# A nanobody against a Burkholderiales protein

The target was the regulator of ribonuclease activity B domain-containing protein from Burkholderiales.

Target sequence: MRKIIVAMAVLFLSTAYADRDALVIQALIANGSDTSKVHEIDFFLDFENLTQANVVAESMESQGFSVKVFENEDQTATIEAKKSLIPTLDNIHRISSYLDKLTTKHGGSYDGWGTEIVE

Starting nanobody: QVQLVESGGGLVQAGGSLRLSCAASGSTKPMAEMGWYRQAPGKQREVVATSTIGGKTNYADSVKGRFTISRDNDKNTVDLQMNNLKPEDTADYYCRARLDLDLGGAIFYWGQGTQVTVSS

Co-folded model of the target and the binder:
């Protein structure tokens, strides 16, 4: 009886490899980060131009992100938005879903997130 | 595993030049972005210059025309040539690198810093 339940739980854990946010969290741990601590997390967005980026930057600032907008030499633009949080999967998923929807609406793309190692 | 080592800082008179260098070790792939940041006493850390693996560069307005960032993707190094230095350039200078992960996301690494002092 109990043997079946243990096998099903192991299979679910072993097949979660498609979750990109989970893989980044695993990579942080593998590189020595204590993911139970607060990290200053950067979120990366790309845009075809500065006008698109500025619209999204204003929306993100209203949601409590610290936002820097960079115009590249080819006139594309990048947002680096910062927010401090404990990088749990739930916390990251909430932000990733928000950013995906926001960039879909305004023509940019959400390219993922990164952070420093916190020991 | 990944470590950033800065070099080239020091004391220089105003109008002088310094070249900072940063090497990233412990990665089998090039960094997606490398750059230089600085922090002066009593101030927040600020970006000085960045360079992407594709060769796109950005500079702070205060250093445009005086500083030049360059990188060597094969060696995983980034240099900052600082010309016509001014006392307000006095700061700790930090190398930062972004390592992109295959399935999305990034890990950032910082160096320990190198002091630049520009005397008047």
């Amino acid at each position: 009886m109990r043997k079946i339940i243990v096998a099903m739980a192991v299979l679910f854990l072993s097949t979660a490899y498609a979750d990109r946010d989970a893989l980044v969290i695993q990579a942080l741990i593998a590189n020595g980060s204590d993911t139970s601590k607060v990290h200053e997390i950067d979120f990366f967005l790309d845009f075809e131009n500065l006008t698109q980026a500025n619209v999204v930057a204003e929306s993100m600032e209203s949601q409590g992100f610290s936002v820097k907008v960079f115009e590249n030499e080819d006139q594309t633009a990048t947002i680096e938005a910062k927010k401090s949080l404990i990088p749990t999967l739930d916390n990251i998923h909430r932000i990733s879903s928000y950013l995906d929807k926001l960039t879909t609406k305004h023509g940019g793309s959400y390219d993922g997130w990164g952070t420093e190692i916190v020991e | 595993q990944v470590q950033l080592v800065e070099s080239g800082g020091g004391l220089v008179q105003a109008g002088g030049s310094l070249r900072l260098s940063c090497a990233a070790s412990g990665s089998t792939k090039p960094m997606a972005e490398m750059g230089w940041y600085r922090q002066a006493p009593g101030k927040q850390r600020e970006v000085v210059a960045t360079s992407t693996i594709g060769g796109k560069t950005n500079y702070a307005d205060s250093v445009k025309g005086r500083f030049t960032i360059s990188r060597d993707n094969d060696k995983n190094t980034v240099d900052l040539q600082m010309n016509n230095l001014k006392p307000e350039d006095t700061a700790d200078y930090y190398c930062r690198a972004r390592l992109d992960l295959d399935l999305g996301g990034a890990i950032f690494y910082w160096g320990q810093g190198t002091q630049v002092t520009v005397s008047s």

All structures and binding effects here were computed, not measured.

## CDR3 and CDR2 contacts

The first trial made Arg96Tyr/Leu101Lys in the binder's CDR3 (numbered sequentially along the chain). Arg96 had formed salt bridges with target Asp42 and Glu80, and Leu101 had rested on the target helix at Val24 and Ala27. The pair was predicted to disfavor binding. No reliable pose emerged, but either losing the bridges or putting a charge against nonpolar residues could have been responsible.

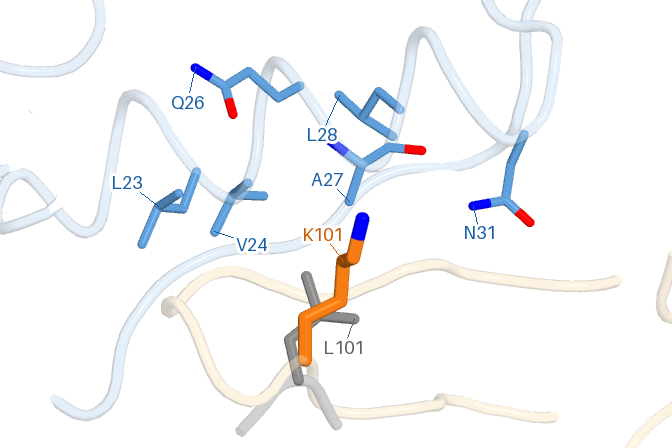
Leu101Lys, overlaid on the parent pose near target Val24 and Ala27, with the old side chain gray, the new one orange and target residues blue. Throughout, dashed lines are the polar contacts of just the one model drawn; only those that persist from model to model count as bonds in the text.

Thr57Asp/Arg96Lys changed the same arginine and a CDR2 threonine hydrogen-bonded to target Glu73. The variant showed essentially no change in predicted affinity and was not kept. Neither new residue made a stable contact, though binder Gln1 found the backbone of target Asn31. The arginine's bridges thus seemed dispensable, at least with a positive charge retained.

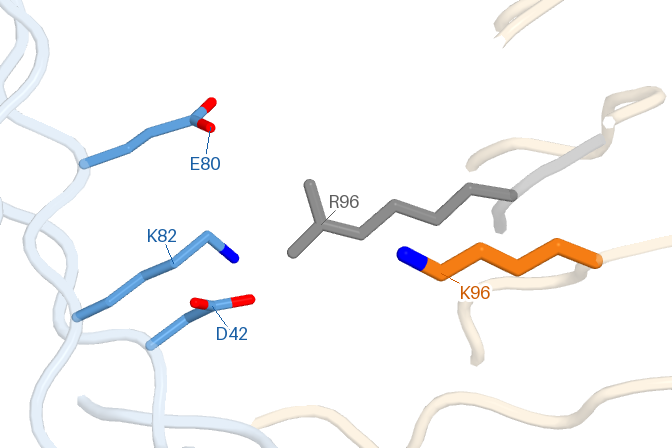
Arg96Lys beside target Asp42, Glu80 and Lys82.

Arg98Leu/Leu101Pro/Gly104Ser replaced an arginine lying against target Phe44, the leucine on the helix and a glycine grazing target Val24. Relative to the parent sequence, the computed outcome was a loss. The binding mode was uncertain; proline may have distorted the loop, but its effect was not isolated.

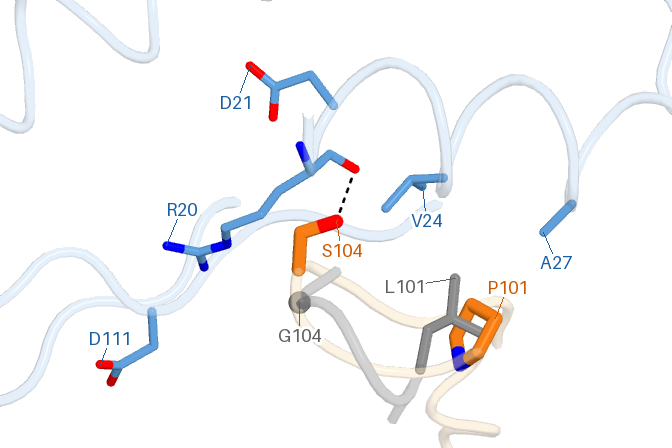
Gly104Ser and Leu101Pro near target Arg20, Val24 and Ala27.

Thr57Arg/Arg96Asn/Gly105Val altered the partners of target Glu73, Asp42 and Glu80, plus a glycine that skimmed target Val24 and Trp113. These changes strongly disfavored modelled binding and left no dependable pose. Unlike lysine, asparagine removed the charge at position 96, which may have contributed.

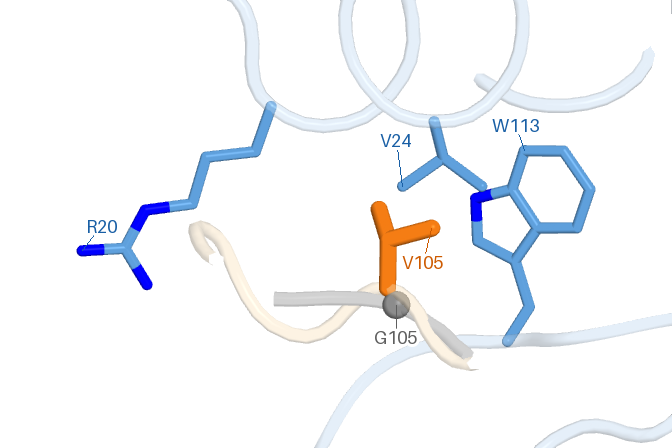
Gly105Val, overlaid on the parent pose near target Arg20, Val24 and Trp113.

In Lys56Arg/Ile107Ala, the old lysine had touched target Asn72 and paired with Asp74, while the isoleucine had sat among target Ala27, Asn31 and Ile117. Predicted affinity fell. The complex was poorly defined, but stripping away the isoleucine's nonpolar bulk seemed a likelier cause than exchanging two basic residues.

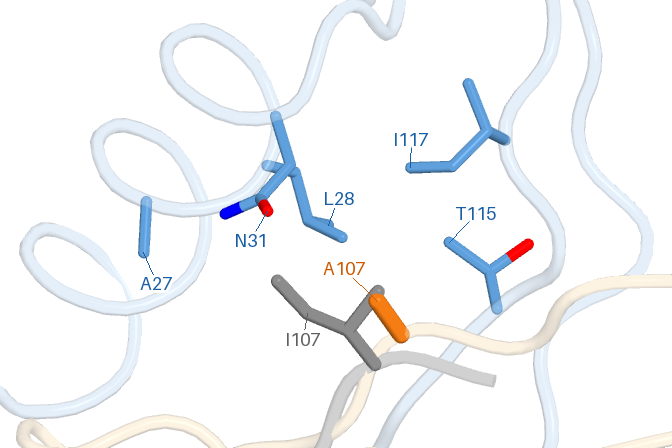
Ile107Ala among target Ala27, Asn31 and Ile117.

Lys56Leu/Gly105Ala/Phe108Leu changed that lysine, the glycine near the helix and a ring spanning target Asp42, Phe44 and Gly114 through Glu116. The expected result was weaker binding than the parent sequence. With no trustworthy pose, one could only suspect that leucine covered the target strands less well than an aromatic ring.

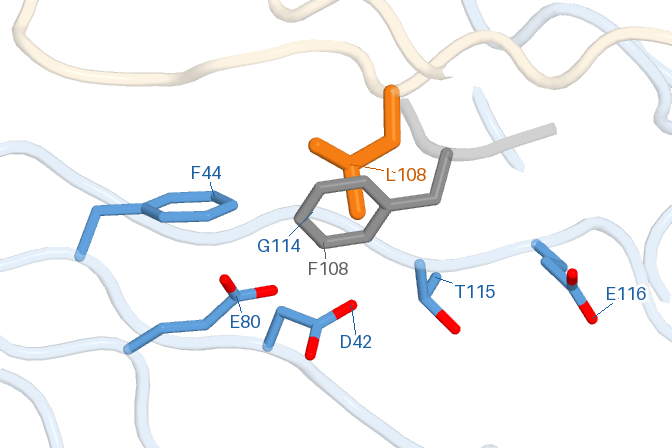
Phe108Leu near target Asp42, Phe44 and Thr115.

Arg96Leu/Gly105Pro again removed the bridges to target Asp42 and Glu80 and the glycine beside target Trp113. The pair was predicted to disfavor binding heavily, and could not be placed reliably. Leucine offered the acids no partner, and proline may have strained the neighboring backbone.

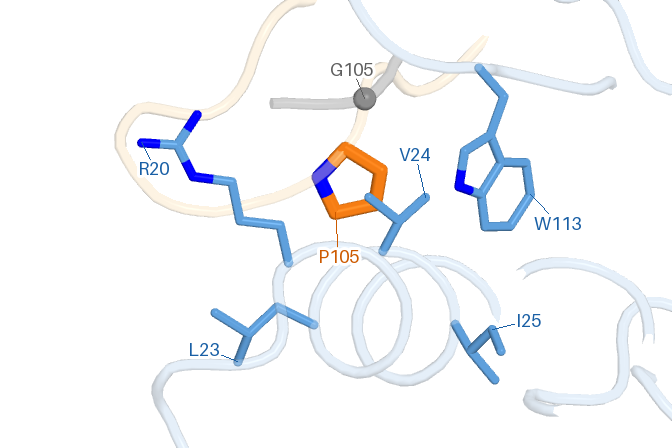
Gly105Pro, overlaid on the parent pose near target Val24 and Trp113.

## The strand edge and the helix

Ala106Leu changed a single residue whose backbone was hydrogen-bonded to that of target Trp113. The variant lost predicted affinity. No convincing pose showed why, although a bulky side chain might have kept the two backbones from pairing closely.

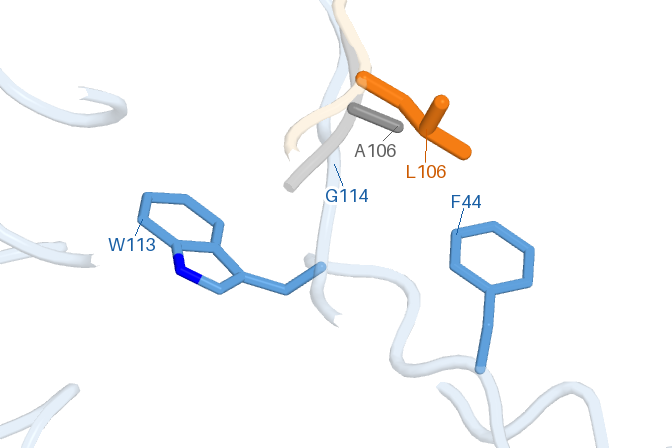
Ala106Leu beside target Phe44, Trp113 and Gly114.

Leu103Ala/Ile107Tyr replaced a leucine that touched target Leu23 and bonded through its backbone to Arg20, along with the isoleucine beside target Ile117. Against the parent sequence, this was a computed loss, with the geometry unresolved. Alanine may have been too small for the helix contact, or tyrosine too large for its niche.

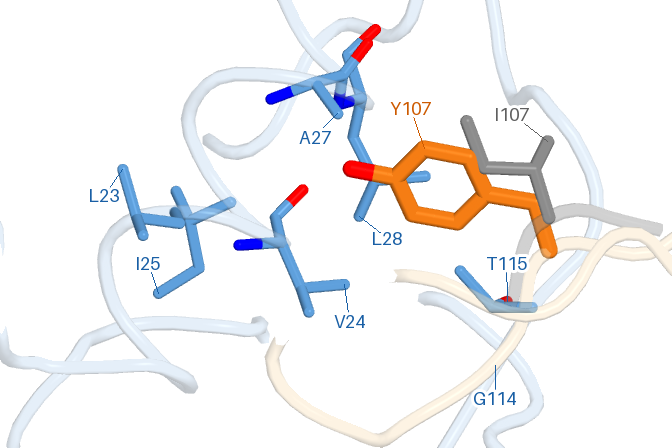
Ile107Tyr, overlaid on the parent pose near target Ala27, Leu28 and Thr115.

Leu103Val/Gly105Leu shortened the leucine on target Leu23 and enlarged the glycine near target Val24. Together they favored predicted binding, and the variant became the parent sequence. In a shifted pose, Val103 met target Leu23 and Val24, while Leu105 nestled against Val24, Ala27, Leu28 and Trp113. Binder Ala106 reached target Phe44, whereas binder Leu101, Ile107 and Tyr109 each gave up a helix contact. Covering this hydrophobic patch probably outweighed those losses. Valine, alanine and proline at 105 may have lacked the reach, though all had come with other changes.

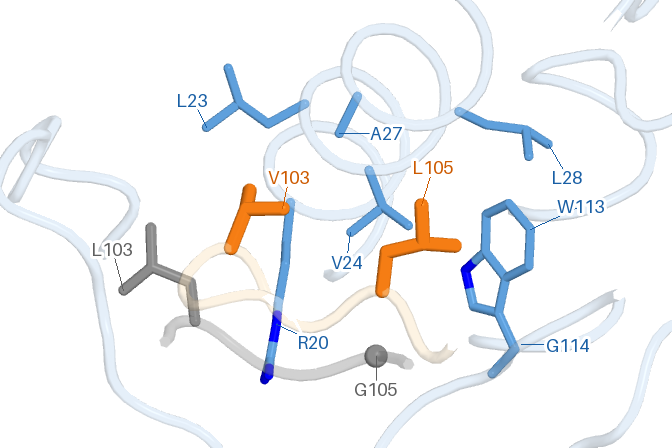
Gly105Leu and Leu103Val with target Leu23, Val24, Ala27, Leu28 and Trp113.

## The face of the sheet

Lys56Ser/Ala106Ser replaced the partner of target Asp74 and the alanine now touching target Phe44 and backbone-paired with Trp113 and Thr115. Modelled affinity stayed about the same, and the parent sequence stood. Ser106 preserved the alanine's contacts, presumably because it was similarly small. Ser56 had no lasting partner, and binder Arg98 left target Phe44.

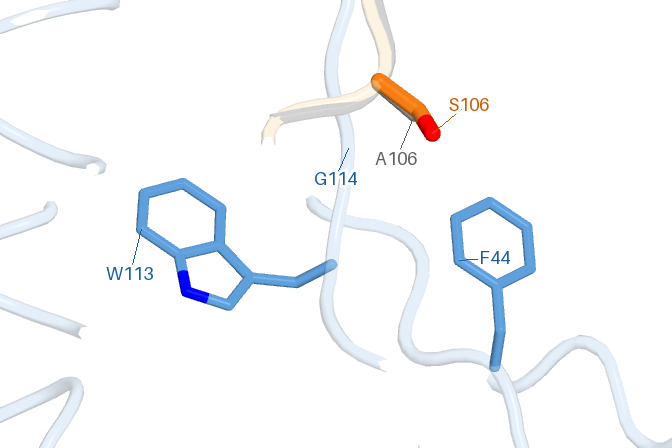
Ala106Ser beside target Phe44, Trp113 and Gly114.

Arg98Trp exchanged only the arginine lying on target Phe44. The predicted outcome was a large loss relative to the parent sequence. No firm pose was available to explain it, but a rigid indole may not have fitted where a flexible, charged chain had.

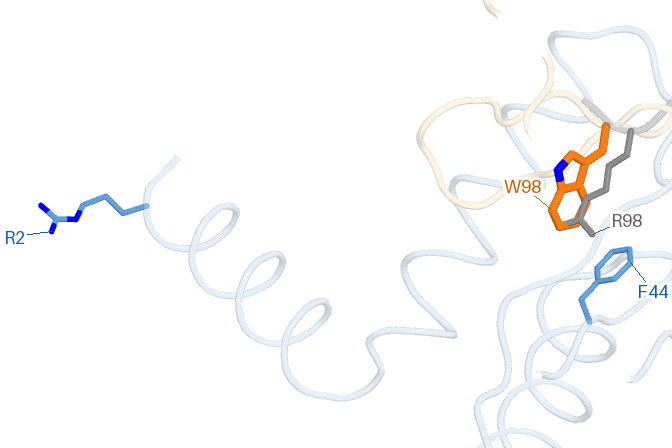
Arg98Trp near target Arg2 and Phe44.

Phe108Trp enlarged the ring covering target Asp42, Phe44, Gly114 and Thr115. Its influence on computed binding was neutral, and it was not adopted. The pose moved, with Trp108 hydrogen-bonding to target Asp42, lying against Thr115 and Glu116, and keeping the backbone bond to Thr115. Binder Arg96 lost target Glu80 and binder Arg98 lost target Phe44, perhaps cancelling the benefit of the indole's hydrogen bond.

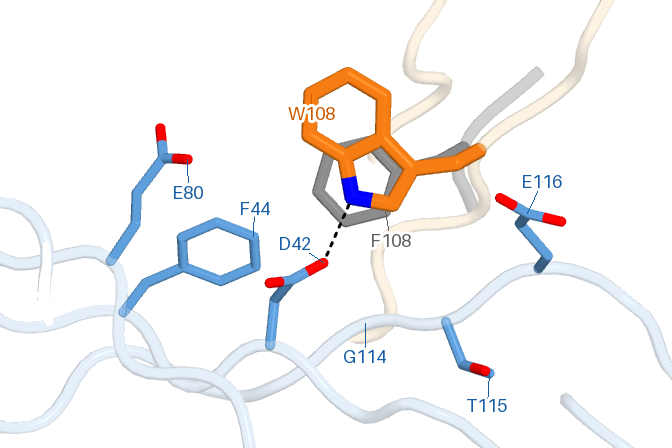
Phe108Trp with target Asp42, Thr115 and Glu116.

Lys56Ser/Ala106Ser/Phe108Trp combined earlier changes at residues touching target Asp74, Phe44 and Thr115. This variant showed a large gain in predicted affinity and became the parent sequence. Ser106 and Trp108 made the same contacts as in their separate trials, but the binder settled differently: its Ser56 and Thr52 reached target Phe70, and its Gly54 paired with the backbone of target Glu73. Binder Arg96 traded target Glu80 for Glu116, while binder Val103 and Leu105 lost target Val24 and Trp113, respectively. Since the components had been neutral apart, they apparently cooperated, perhaps because a shorter residue 56 let CDR2 approach the sheet as the tryptophan shifted the pose.

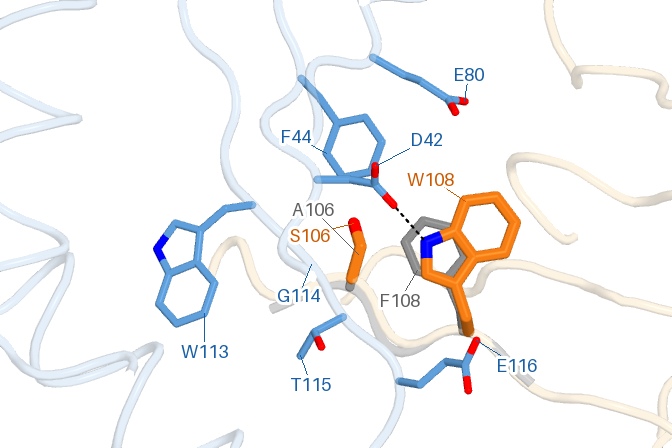
Phe108Trp and Ala106Ser with target Asp42, Phe44, Trp113 and Thr115.

Glu33Asp/Leu105Gly shortened a CDR1 acid close to the like-charged target Glu80 and removed the leucine on target Val24, Ala27 and Leu28. Compared with the new parent sequence, the modelled result was a large loss, without a credible pose. That fitted an anchoring role for Leu105, although the aspartate could have shared the blame.

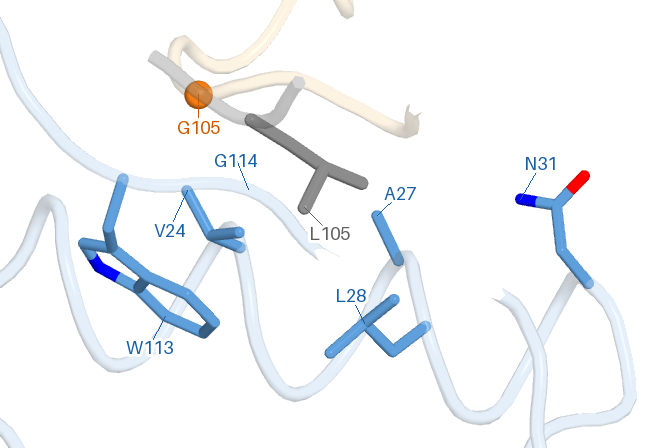
Leu105Gly near target Val24, Ala27 and Leu28.

## CDR2 and its surroundings

Glu33Trp/Gly54Ala/Ser106Val changed the same acid, the glycine bonded to target Glu73 and the serine on target Phe44. The set strongly disfavored predicted binding. Val106 kept its backbone bonds and added target Gly114, but neither Trp33 nor Ala54 held a contact. CDR2 released target Phe70, and binder Arg98 lost a salt bridge to target Glu80. The damage therefore seemed to center on CDR2, though no single change could be blamed.

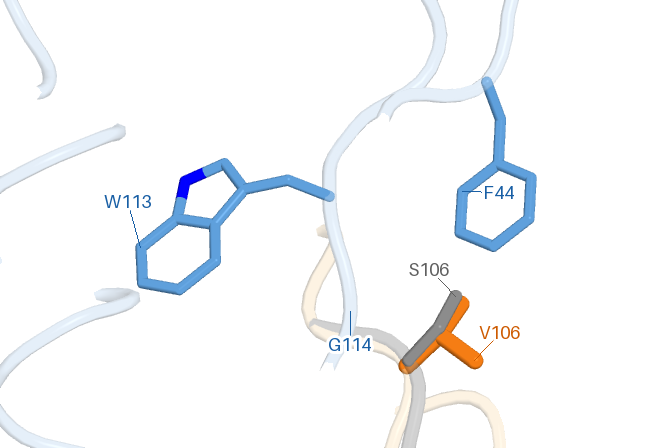
Ser106Val beside target Phe44, Trp113 and Gly114.

Thr57Ile/Leu99Ala involved two residues with no persistent target contact in the parent sequence. Computed affinity rose, and both changes were carried forward. Neither new residue engaged the target, and binder Gly104 lost a backbone bond to target Trp113, so the contacts did not explain the gain.

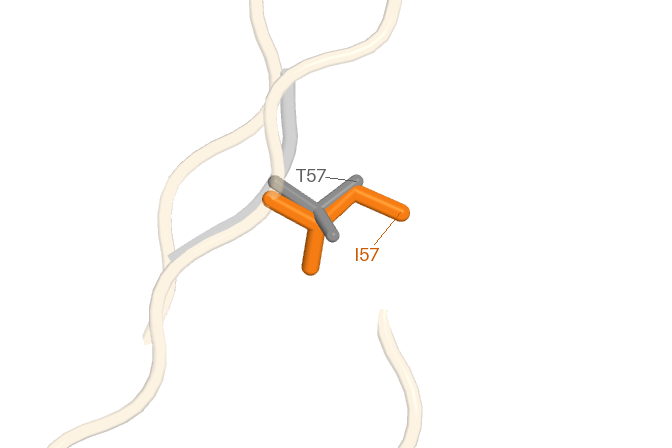
Thr57Ile, with no target residue near enough to draw.

Gly54Lys added a side chain where only the backbone had bonded to target Glu73. The predicted outcome was a gain, making this the parent sequence. Lys54 kept that bond, lay along target Asn72 and formed a salt bridge with Asp46, while binder Ser56 gained a hydrogen bond to the backbone of target Glu71. Lysine's length and charge probably let it exploit an acid that neither glycine nor alanine could reach.

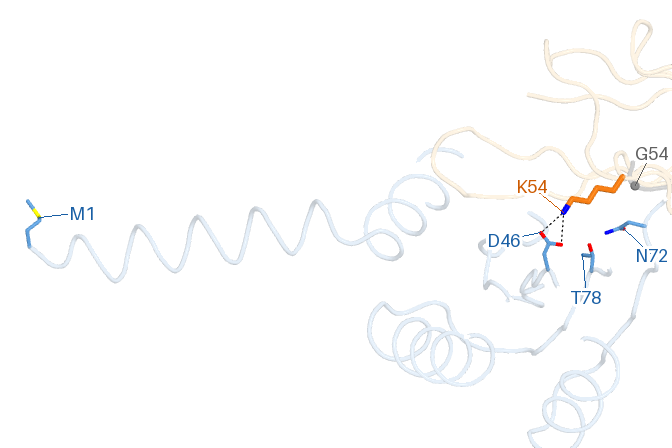
Gly54Lys with target Asp46, Asn72 and Thr78.

Thr50Ile enlarged a CDR2 residue that only brushed target Phe70. It had a neutral influence on modelled binding and was set aside. Ile50 made contact with target Lys68 and Phe70, but binder Arg96 now lay near that lysine, and repulsion may have offset the added packing.

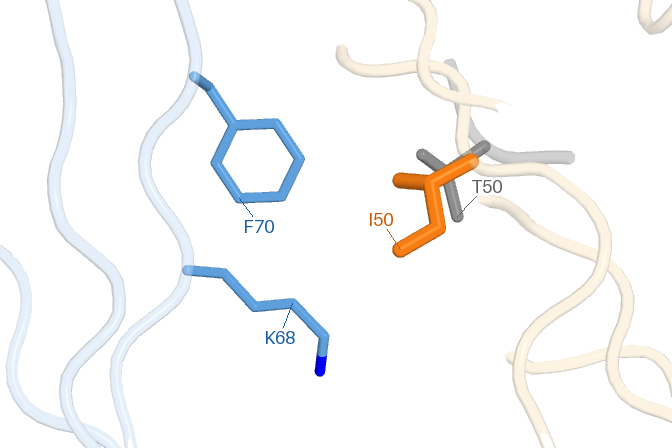
Thr50Ile beside target Lys68 and Phe70.

## The whole interface

The best design carried Gly54Lys/Lys56Ser/Thr57Ile/Leu99Ala/Leu103Val/Gly105Leu/Ala106Ser/Phe108Trp. It was predicted to bind far better than the starting nanobody, through a confidently modelled interface.

Final sequence: QVQLVESGGGLVQAGGSLRLSCAASGSTKPMAEMGWYRQAPGKQREVVATSTIKGSINYADSVKGRFTISRDNDKNTVDLQMNNLKPEDTADYYCRARADLDVGLSIWYWGQGTQVTVSS

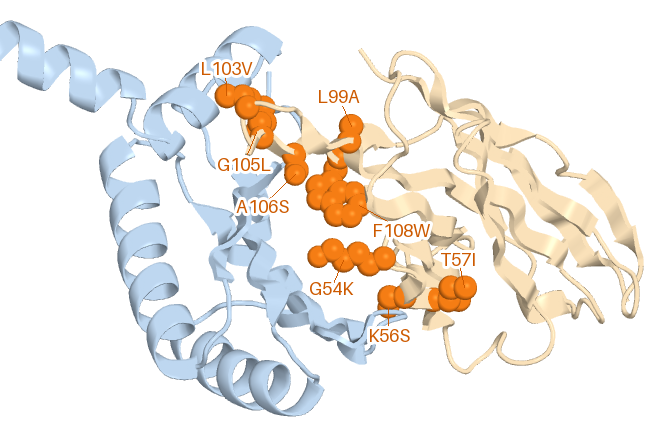
The final complex, with the target pale blue, the binder pale orange and side chains that differ from the start as orange spheres.

The predictions favored a CDR3 that paired its backbone with target Trp113 and Thr115 while laying aliphatic side chains along the helix. On the binder, that meant leucine at 105, flanked by Val103 and Ile107, a small residue at 106 and an aromatic at 108, where tryptophan paid off only alongside serines at 56 and 106. In CDR2, they favored that small Ser56 against target Phe70 and a lysine at 54 reaching target Asp46. Binder Ile57 and Ala99 helped as a pair for no evident reason.

The clearest things to avoid, each predicted to weaken binding by itself, were leucine at binder position 106 and tryptophan in place of Arg98. Less certainly, because other changes came with them, the predictions also argued against removing the binder's positive charge at 96, replacing Ile107 with alanine or tyrosine, or giving up Leu105.